Researcher: What surface does this nanobody cover on its target, a nucleotidyltransferase domain-containing protein from Intrasporangiaceae? These are the sequences.

Target: MIERLSALRPRPSEAVAAKRAQVLAVLAEHRMSAPRVFGSAGRGTDGPGSDLDLLVDLADDGDLLDLIDGADALEELLGIPVDIVTSRSITADHEIARTAVPL

Starting binder: QVQLVESGGGLVQAEGSLRLSCLVSGDISSKYHMGWYRQAPGKQREFVARIFRGGVTDYADSVRGRFTISKDNSKKTLYLQMGSLQPEDTAVYYCRLRSRGIYWGQGTQVTVSS

Backbone model:
Amino acid sequence: MIERLSALRPRPSEAVAAKRAQVLAVLAEHRMSAPRVFGSAGRGTDGPGSDLDLLVDLADDGDLLDLIDGADALEELLGIPVDIVTSRSITADHEIARTAVPL
Amino acid sequence: QVQLVESGGGLVQAEGSLRLSCLVSGDISSKYHMGWYRQAPGKQREFVARIFRGGVTDYADSVRGRFTISKDNSKKTLYLQMGSLQPEDTAVYYCRLRSRGIYWGQGTQVTVSS
């Protein structure tokens, strides 16, 4: 039962591919740009129960509410949990910054 | 303050068409998006369609190809053109704005007879 319900939910990588334009539109509405994928979806190892992990650039006038509302809007759009990390919250040496792949 | 007022609902025969309107009071030229949701008796409210500030759209699979969402920023109005209506489309249709918060209209009844 639970496995069949999980199999109906797309992998994060598939969901993003199907709605790429909409993902970009949500990010732009929330002062975010240049999305990159990390975690299991970035490695290509994601499954139906995986989260979508995004690294983004947040505009200078963006704030925490943009991040919270943006993640919520993406989760609503895609039907999967979304975590957002901003590029200014990590160093260039951070594993996320080095391994994330463009959306 | 943001207020949403839906209109255009009614009774229509199967295979018929309706156009719903949602008049928005307030600034809809901002970086937020709008959409339509519906709720049939005894069911949870479900997504129908949404349109983002730049014109990008998204549709529920059940309405894709039959419904078209659009907006007219100068009239502050969101539209839903519904074609090829079926009895299963019978519901109260709600306009929704996602902004600094979520705003709902009061709903307009659409009834599709067989």

Modeller: It covers two helical stretches and nearby loop residues. One stretch offers small, nonpolar Ala21, Ala25 and Val26 alongside Gln22 and Glu29. The other is acidic, with Asp69, Asp72 and Glu76. Numbering runs sequentially along each chain, without an antibody scheme. All structures and binding effects here are computed from modelled interfaces, not measured.

Researcher: Take the starting binder as the parent sequence. Does R98K favour or disfavour binding?

Modeller: It is predicted to disfavour binding strongly. In CDR3, the binder's Arg98 forms a salt bridge with the target's Asp72, hydrogen-bonds to the Asp69 backbone and lies against Ala73. With lysine, no reliable binding arrangement emerges. The charge is preserved, so arginine's reach and broad hydrogen-bonding tip probably matter.

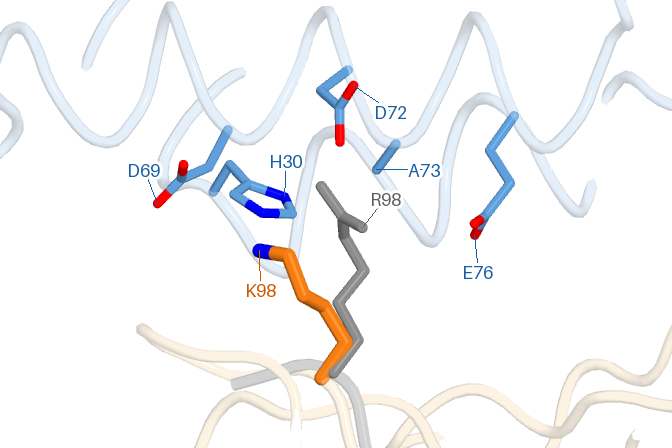
R98K on the parent's pose near target Asp69, Asp72, Ala73 and Glu76, with the old side chain gray, the new one orange and target residues blue. These views use one predicted model apiece and draw its polar contacts as dashes; only those that persist from model to model count as bonds in the text.

Researcher: Does V56Y strengthen binding?

Modeller: No, predicted binding gets much weaker. The binder's Val56, in CDR2, nestles against the target's Ala21, Gln22 and Ala25, and the tyrosine variant has no dependable pose. A large ring may not fit so close to the helix.

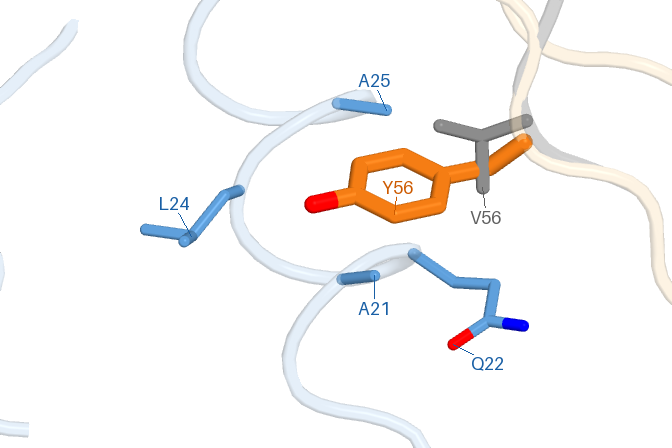
V56Y on the parent's pose, beside target Ala21, Gln22 and Ala25.

Researcher: Would D58I disrupt binding?

Modeller: Yes, severely, in the prediction. Asp58 in CDR2 pairs with the target's Lys19 and touches Gln22. Isoleucine instead meets the target's Leu77 as the binder shifts. The binder's Tyr37 and Phe47 gain contact with target Glu76, but its His33 loses target Glu29 and its Phe52 loses Gln22. The salt bridge seems to help hold the binder in register.

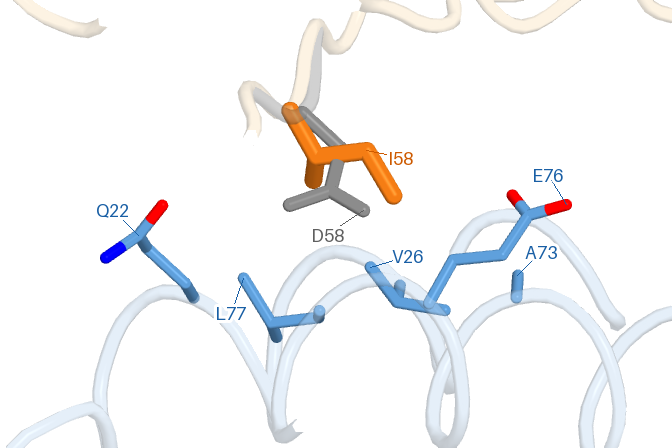
D58I with the old binder laid onto the new pose, near target Gln22, Glu76 and Leu77.

Researcher: Following H33Q, how does the binder compare with the parent sequence?

Modeller: It is expected to bind worse. His33 in CDR1 rests against the target's Glu29 and hydrogen-bonds to it, while glutamine only grazes Glu29 and Glu76. Glutamine can donate hydrogen bonds too, but the rigid ring probably positions its donor better.

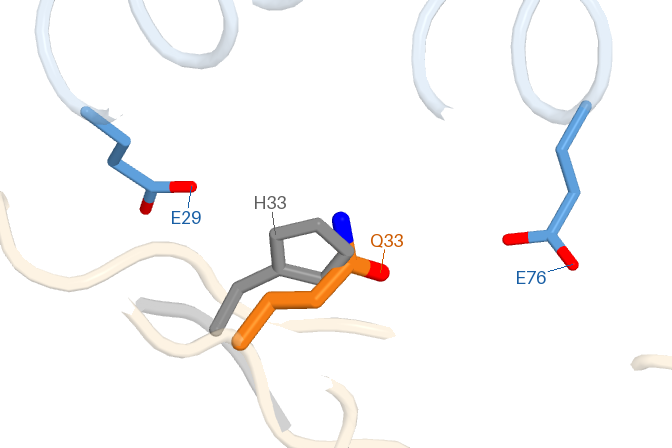
H33Q with target Glu29 and Glu76.

Researcher: Is R100Y favourable or unfavourable for binding?

Modeller: It is predicted to be highly unfavourable, and the variant cannot be placed with confidence. Arg100 in CDR3 has no consistent target contact in this parent, so contacts don't explain the result. Losing positive charge near an acidic surface might contribute.

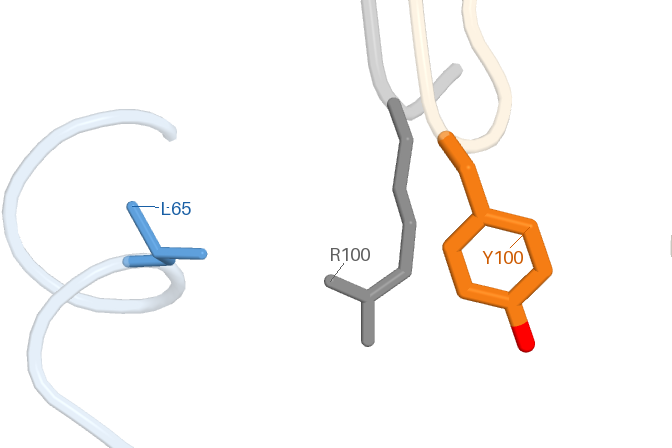
R100Y on the parent's pose, near target Leu65.

Researcher: Does V56N make binding stronger?

Modeller: No, modelled binding is far weaker. Valine's fit against the target's Ala21, Gln22 and Ala25 gives way to an uncertain pose. Asparagine is close to valine in size but polar, so together with tyrosine it suggests that this spot needs something both compact and nonpolar.

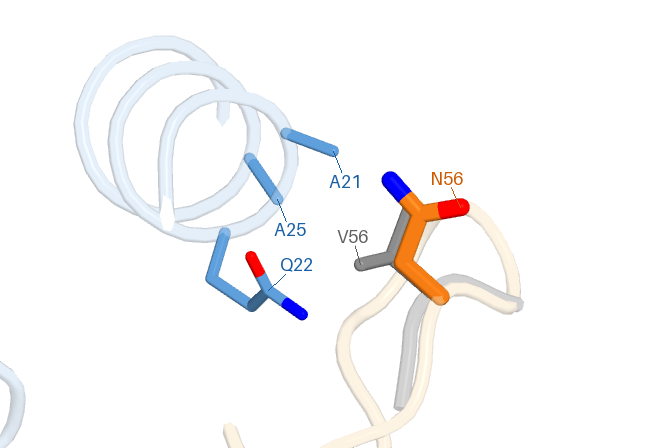
V56N on the parent's pose, beside target Ala21, Gln22 and Ala25.

Researcher: Would F52N disturb binding?

Modeller: Yes, a major disruption is predicted. Phe52 in CDR2 spreads across the target's Gln22, Ala25, Val26 and Glu29, and with asparagine no convincing complex forms. A small amide probably cannot replace the ring's broad hydrophobic cover.

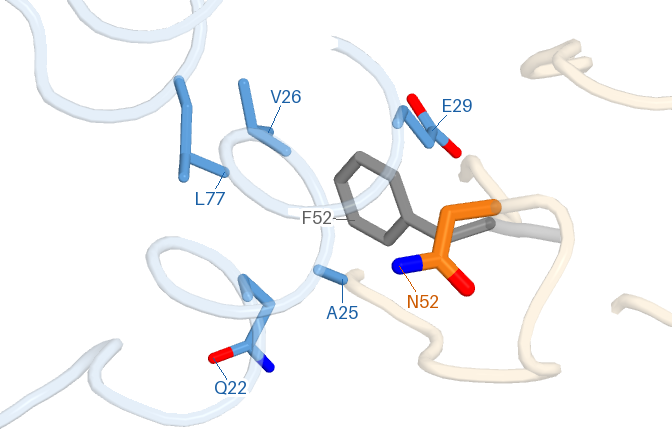
F52N on the parent's pose, facing target Gln22, Ala25, Val26 and Glu29.

Researcher: How does the R98I variant compare with the parent?

Modeller: Its computed binding is far worse, with no trustworthy pose. Isoleucine could in principle touch the target's Ala73, but it cannot reproduce arginine's salt bridge to Asp72 or hydrogen bond to the Asp69 backbone. Those polar links are the likely loss.

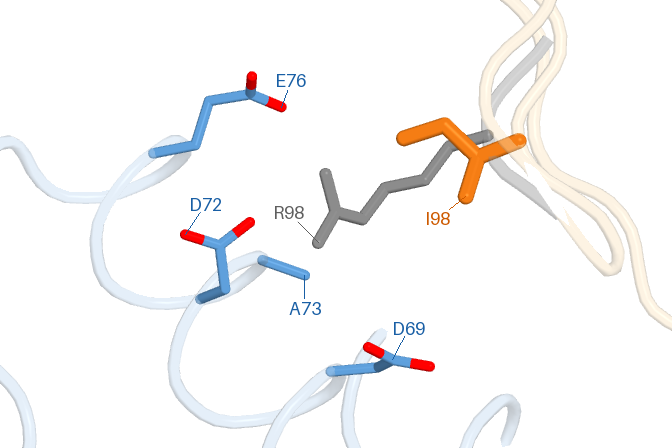
R98I on the parent's pose, near target Asp69, Asp72 and Ala73.

Researcher: Does H33R favour binding or disfavour it?

Modeller: It heavily disfavours predicted binding. Arginine looks like a natural partner for the target's Glu29, yet histidine's hydrogen bond and close fit there are replaced by no clear pose at all. As with glutamine, a longer, flexible side chain seems a poor substitute for the ring.

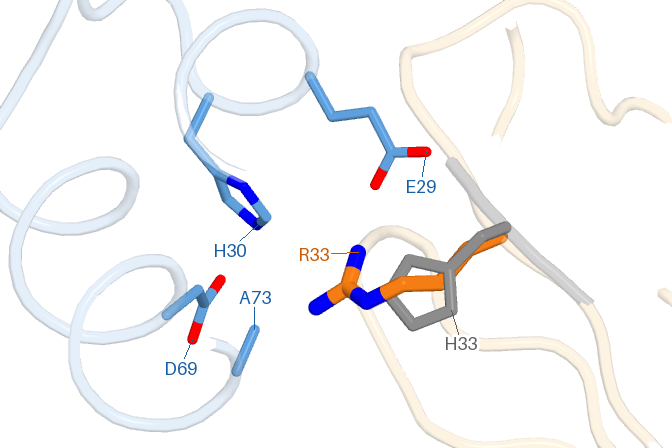
H33R on the parent's pose, near target Glu29, His30 and Asp69.

Researcher: Does K31R strengthen binding?

Modeller: Yes, it is predicted to, and this variant becomes the parent sequence. Lys31 in CDR1 lies against the target's Glu29 and Arg31, despite sharing the latter's charge. Arginine keeps that arrangement and adds a hydrogen bond to the target's Ala28 backbone.

Elsewhere, the binder's Arg98 gains a salt bridge to target Glu76, and its Arg100 engages target Asp63 and Leu65. In exchange, the binder's Phe52 and Arg53 lose target Glu29, and its Val56 loses target Ala25. The gain may come from both the new hydrogen bond and closer CDR3 engagement.

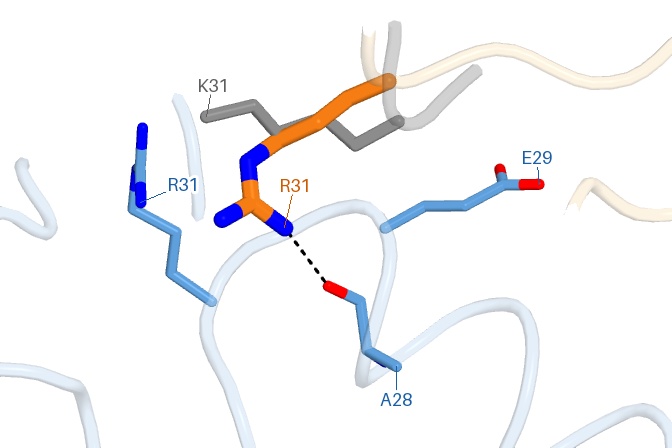
K31R with the target's Ala28, Glu29 and Arg31.

Researcher: With K31R carried forward, would T57A disrupt binding?

Modeller: Yes, predicted binding suffers greatly and the pose becomes unreliable. Thr57 in CDR2 is linked to the target's Gln22 by a backbone hydrogen bond, which alanine could in principle keep, so the contact alone doesn't explain this. Threonine's branched side chain may support the local backbone shape.

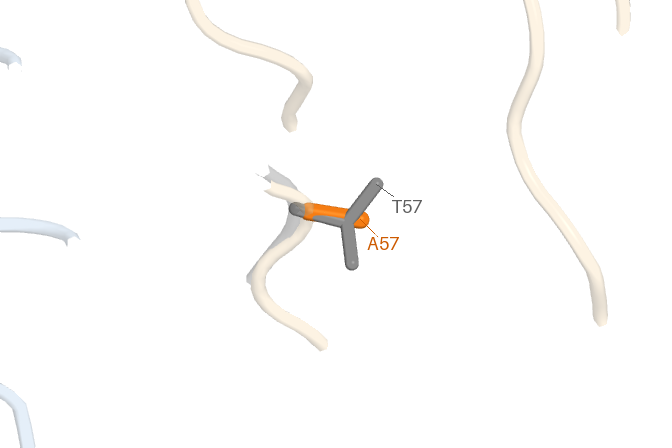
T57A on the parent's pose, with no target residue close enough to be drawn.

Researcher: After R98G, how does binding compare with the parent's?

Modeller: It is predicted to be far worse. The binder's Arg98 now bridges the target's Asp72 and Glu76 while touching Ala73, and the glycine variant finds no secure pose. Glycine has no side chain to make those contacts and may also loosen CDR3.

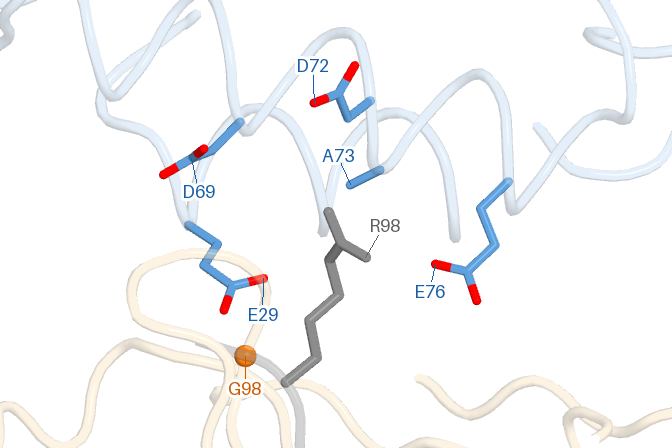
R98G near target Asp72, Ala73 and Glu76.

Researcher: Does R98F help or hinder binding?

Modeller: It is expected to hinder it greatly, again leaving the pose unresolved. Phenylalanine offers bulk but no charge for the target's Asp72 and Glu76. Taken with lysine, isoleucine and glycine, this suggests the site needs arginine's charge and shape together.

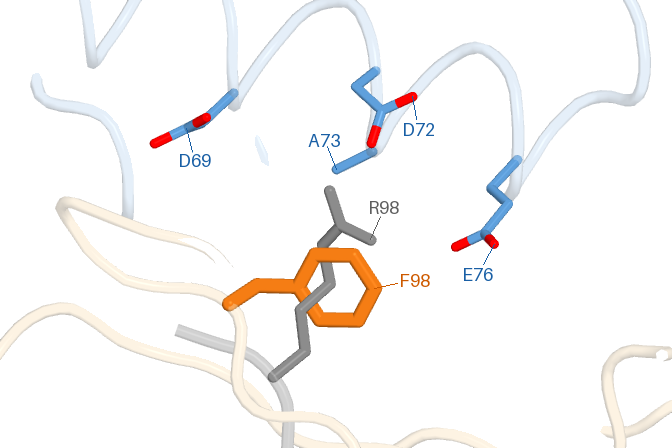
R98F near target Asp72, Ala73 and Glu76.

Researcher: Does Y32V give stronger binding?

Modeller: No, modelled binding gets weaker. Tyrosine and valine at this CDR1 position both merely brush the target's Glu29. The binder's Phe52 and Arg53 regain Glu29, but its Arg31 loses the hydrogen bond to target Ala28, and its Arg50 comes near the like-charged target Lys19. The effect is probably indirect, through how the loop sits.

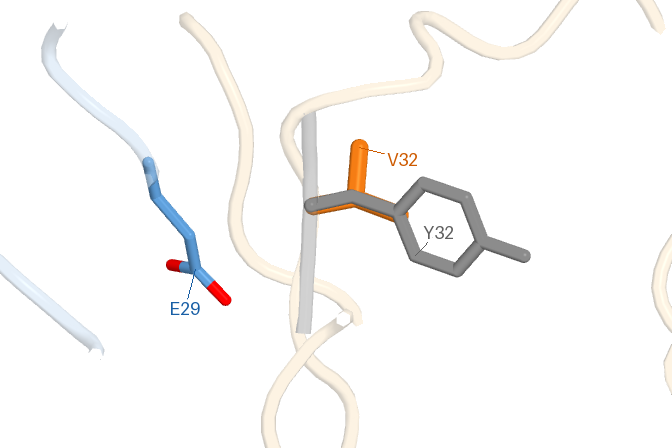
Y32V beside target Glu29.

Researcher: Would R50V disrupt binding?

Modeller: Yes, drastically, by the prediction. The binder's Arg50, at the start of CDR2, forms a salt bridge with the target's Glu76, and the valine variant has no credible pose. The binder's Arg96 and Arg98 also pair with Glu76 in the parent, but apparently cannot make up for a short, neutral residue here.

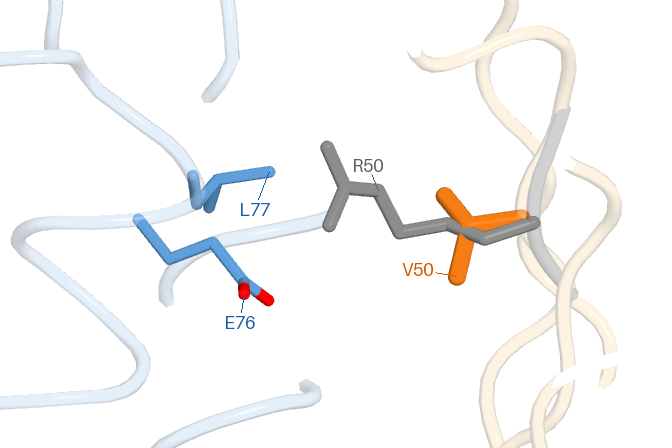
R50V on the parent's pose, near target Glu76 and Leu77.

Researcher: Where does F52T leave the binder relative to the parent?

Modeller: Far behind in predicted binding. The binder's Phe52 covers the target's Gln22, Ala25 and Val26, whereas threonine yields no well-defined complex. Like asparagine, it is probably too small and polar for that patch.

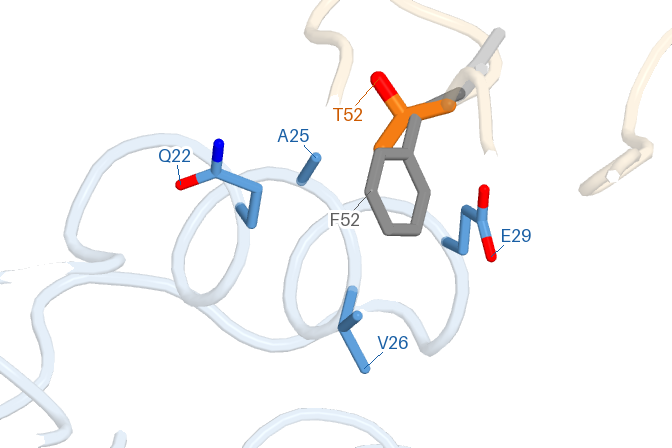
F52T on the parent's pose, facing target Gln22, Ala25 and Val26.

Researcher: Does F52Y favour or disfavour binding?

Modeller: It is computed to disfavour binding sharply. Tyrosine keeps the contacts with the target's Gln22, Ala25 and Val26 and adds Glu29, but the binder shifts, and its Arg100 loses target Leu65 and Asp69. Accommodating the hydroxyl may displace the binder at CDR3's expense, so an aromatic ring alone seems insufficient.

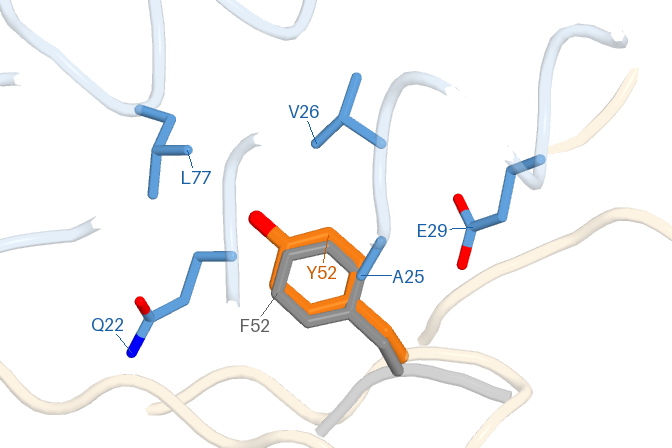
F52Y with target Gln22, Ala25, Val26 and Glu29.

Researcher: Does R100H strengthen binding?

Modeller: No, weaker binding is predicted. In this parent, the binder's Arg100 forms salt bridges with the target's Asp63, Asp66 and Asp69 and leans on Leu65. Histidine, shorter and mostly neutral, makes no lasting contact. The binder's Arg31 trades its hydrogen bond to target Ala28 for a salt bridge to Asp66, its Phe52 regains target Glu29, and its Arg50 nears target Lys19. As with tyrosine, the missing positive charge is a plausible cause.

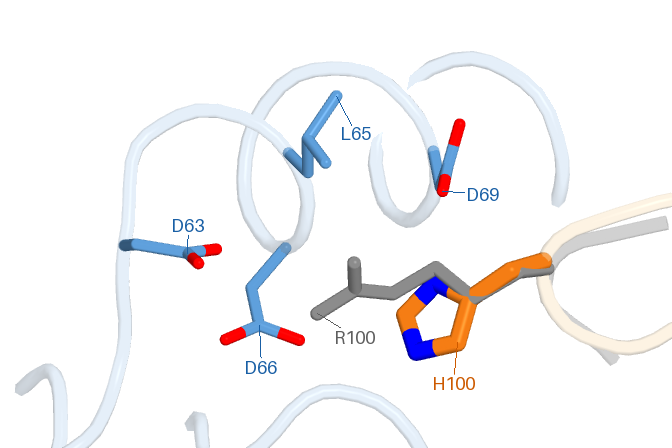
R100H near target Asp63, Leu65, Asp66 and Asp69.

Researcher: Would Y32H disrupt binding?

Modeller: No, it enhances predicted binding, and the mutation is kept. Histidine, like tyrosine, only skims the target's Glu29, so contacts don't account for the gain. Given the valine result, a smaller polar ring may suit the CDR1 conformation, but that is conjecture.

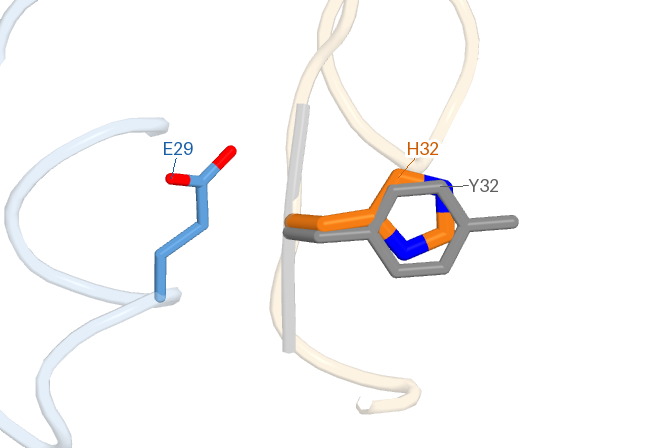
Y32H beside target Glu29.

Researcher: Which design is best overall?

Modeller: The one carrying K31R+Y32H. Its predicted binding is far better than the starting binder's, and its interface is modelled with confidence.

Final binder: QVQLVESGGGLVQAEGSLRLSCLVSGDISSRHHMGWYRQAPGKQREFVARIFRGGVTDYADSVRGRFTISKDNSKKTLYLQMGSLQPEDTAVYYCRLRSRGIYWGQGTQVTVSS

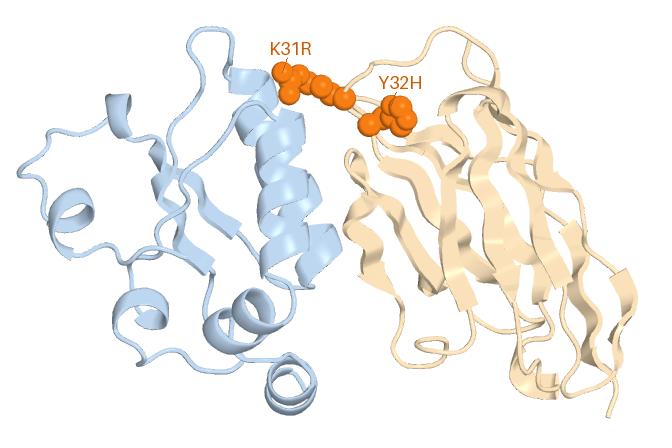
The whole final complex, with the target pale blue, the binder pale orange and the side chains changed by K31R+Y32H as orange spheres.

Researcher: What does this target want from a binder?

Modeller: The predictions favour arginines facing its acidic stretch. The binder's Arg50 and Arg96 pair with target Glu76, Arg98 with Asp72 and Glu76, and Arg100 with Asp63, Asp66 and Asp69, though position 96 is untested.

Against the other helix, they favour phenylalanine at binder position 52 and compact, nonpolar valine at 56, with Thr57 retained and Asp58 paired to the target's Lys19. In CDR1, they favour Arg31 reaching the target's Ala28 backbone, His33 bonded to target Glu29, and His32, whose role appears indirect.

They argue against neutral replacements for the tested arginines or Asp58, small polar residues at 52, bulk or polarity at 56, and longer, flexible side chains at 33. Even lysine at 98 and tyrosine at 52 fare very poorly, so shape appears to matter here along with charge and hydrophobicity.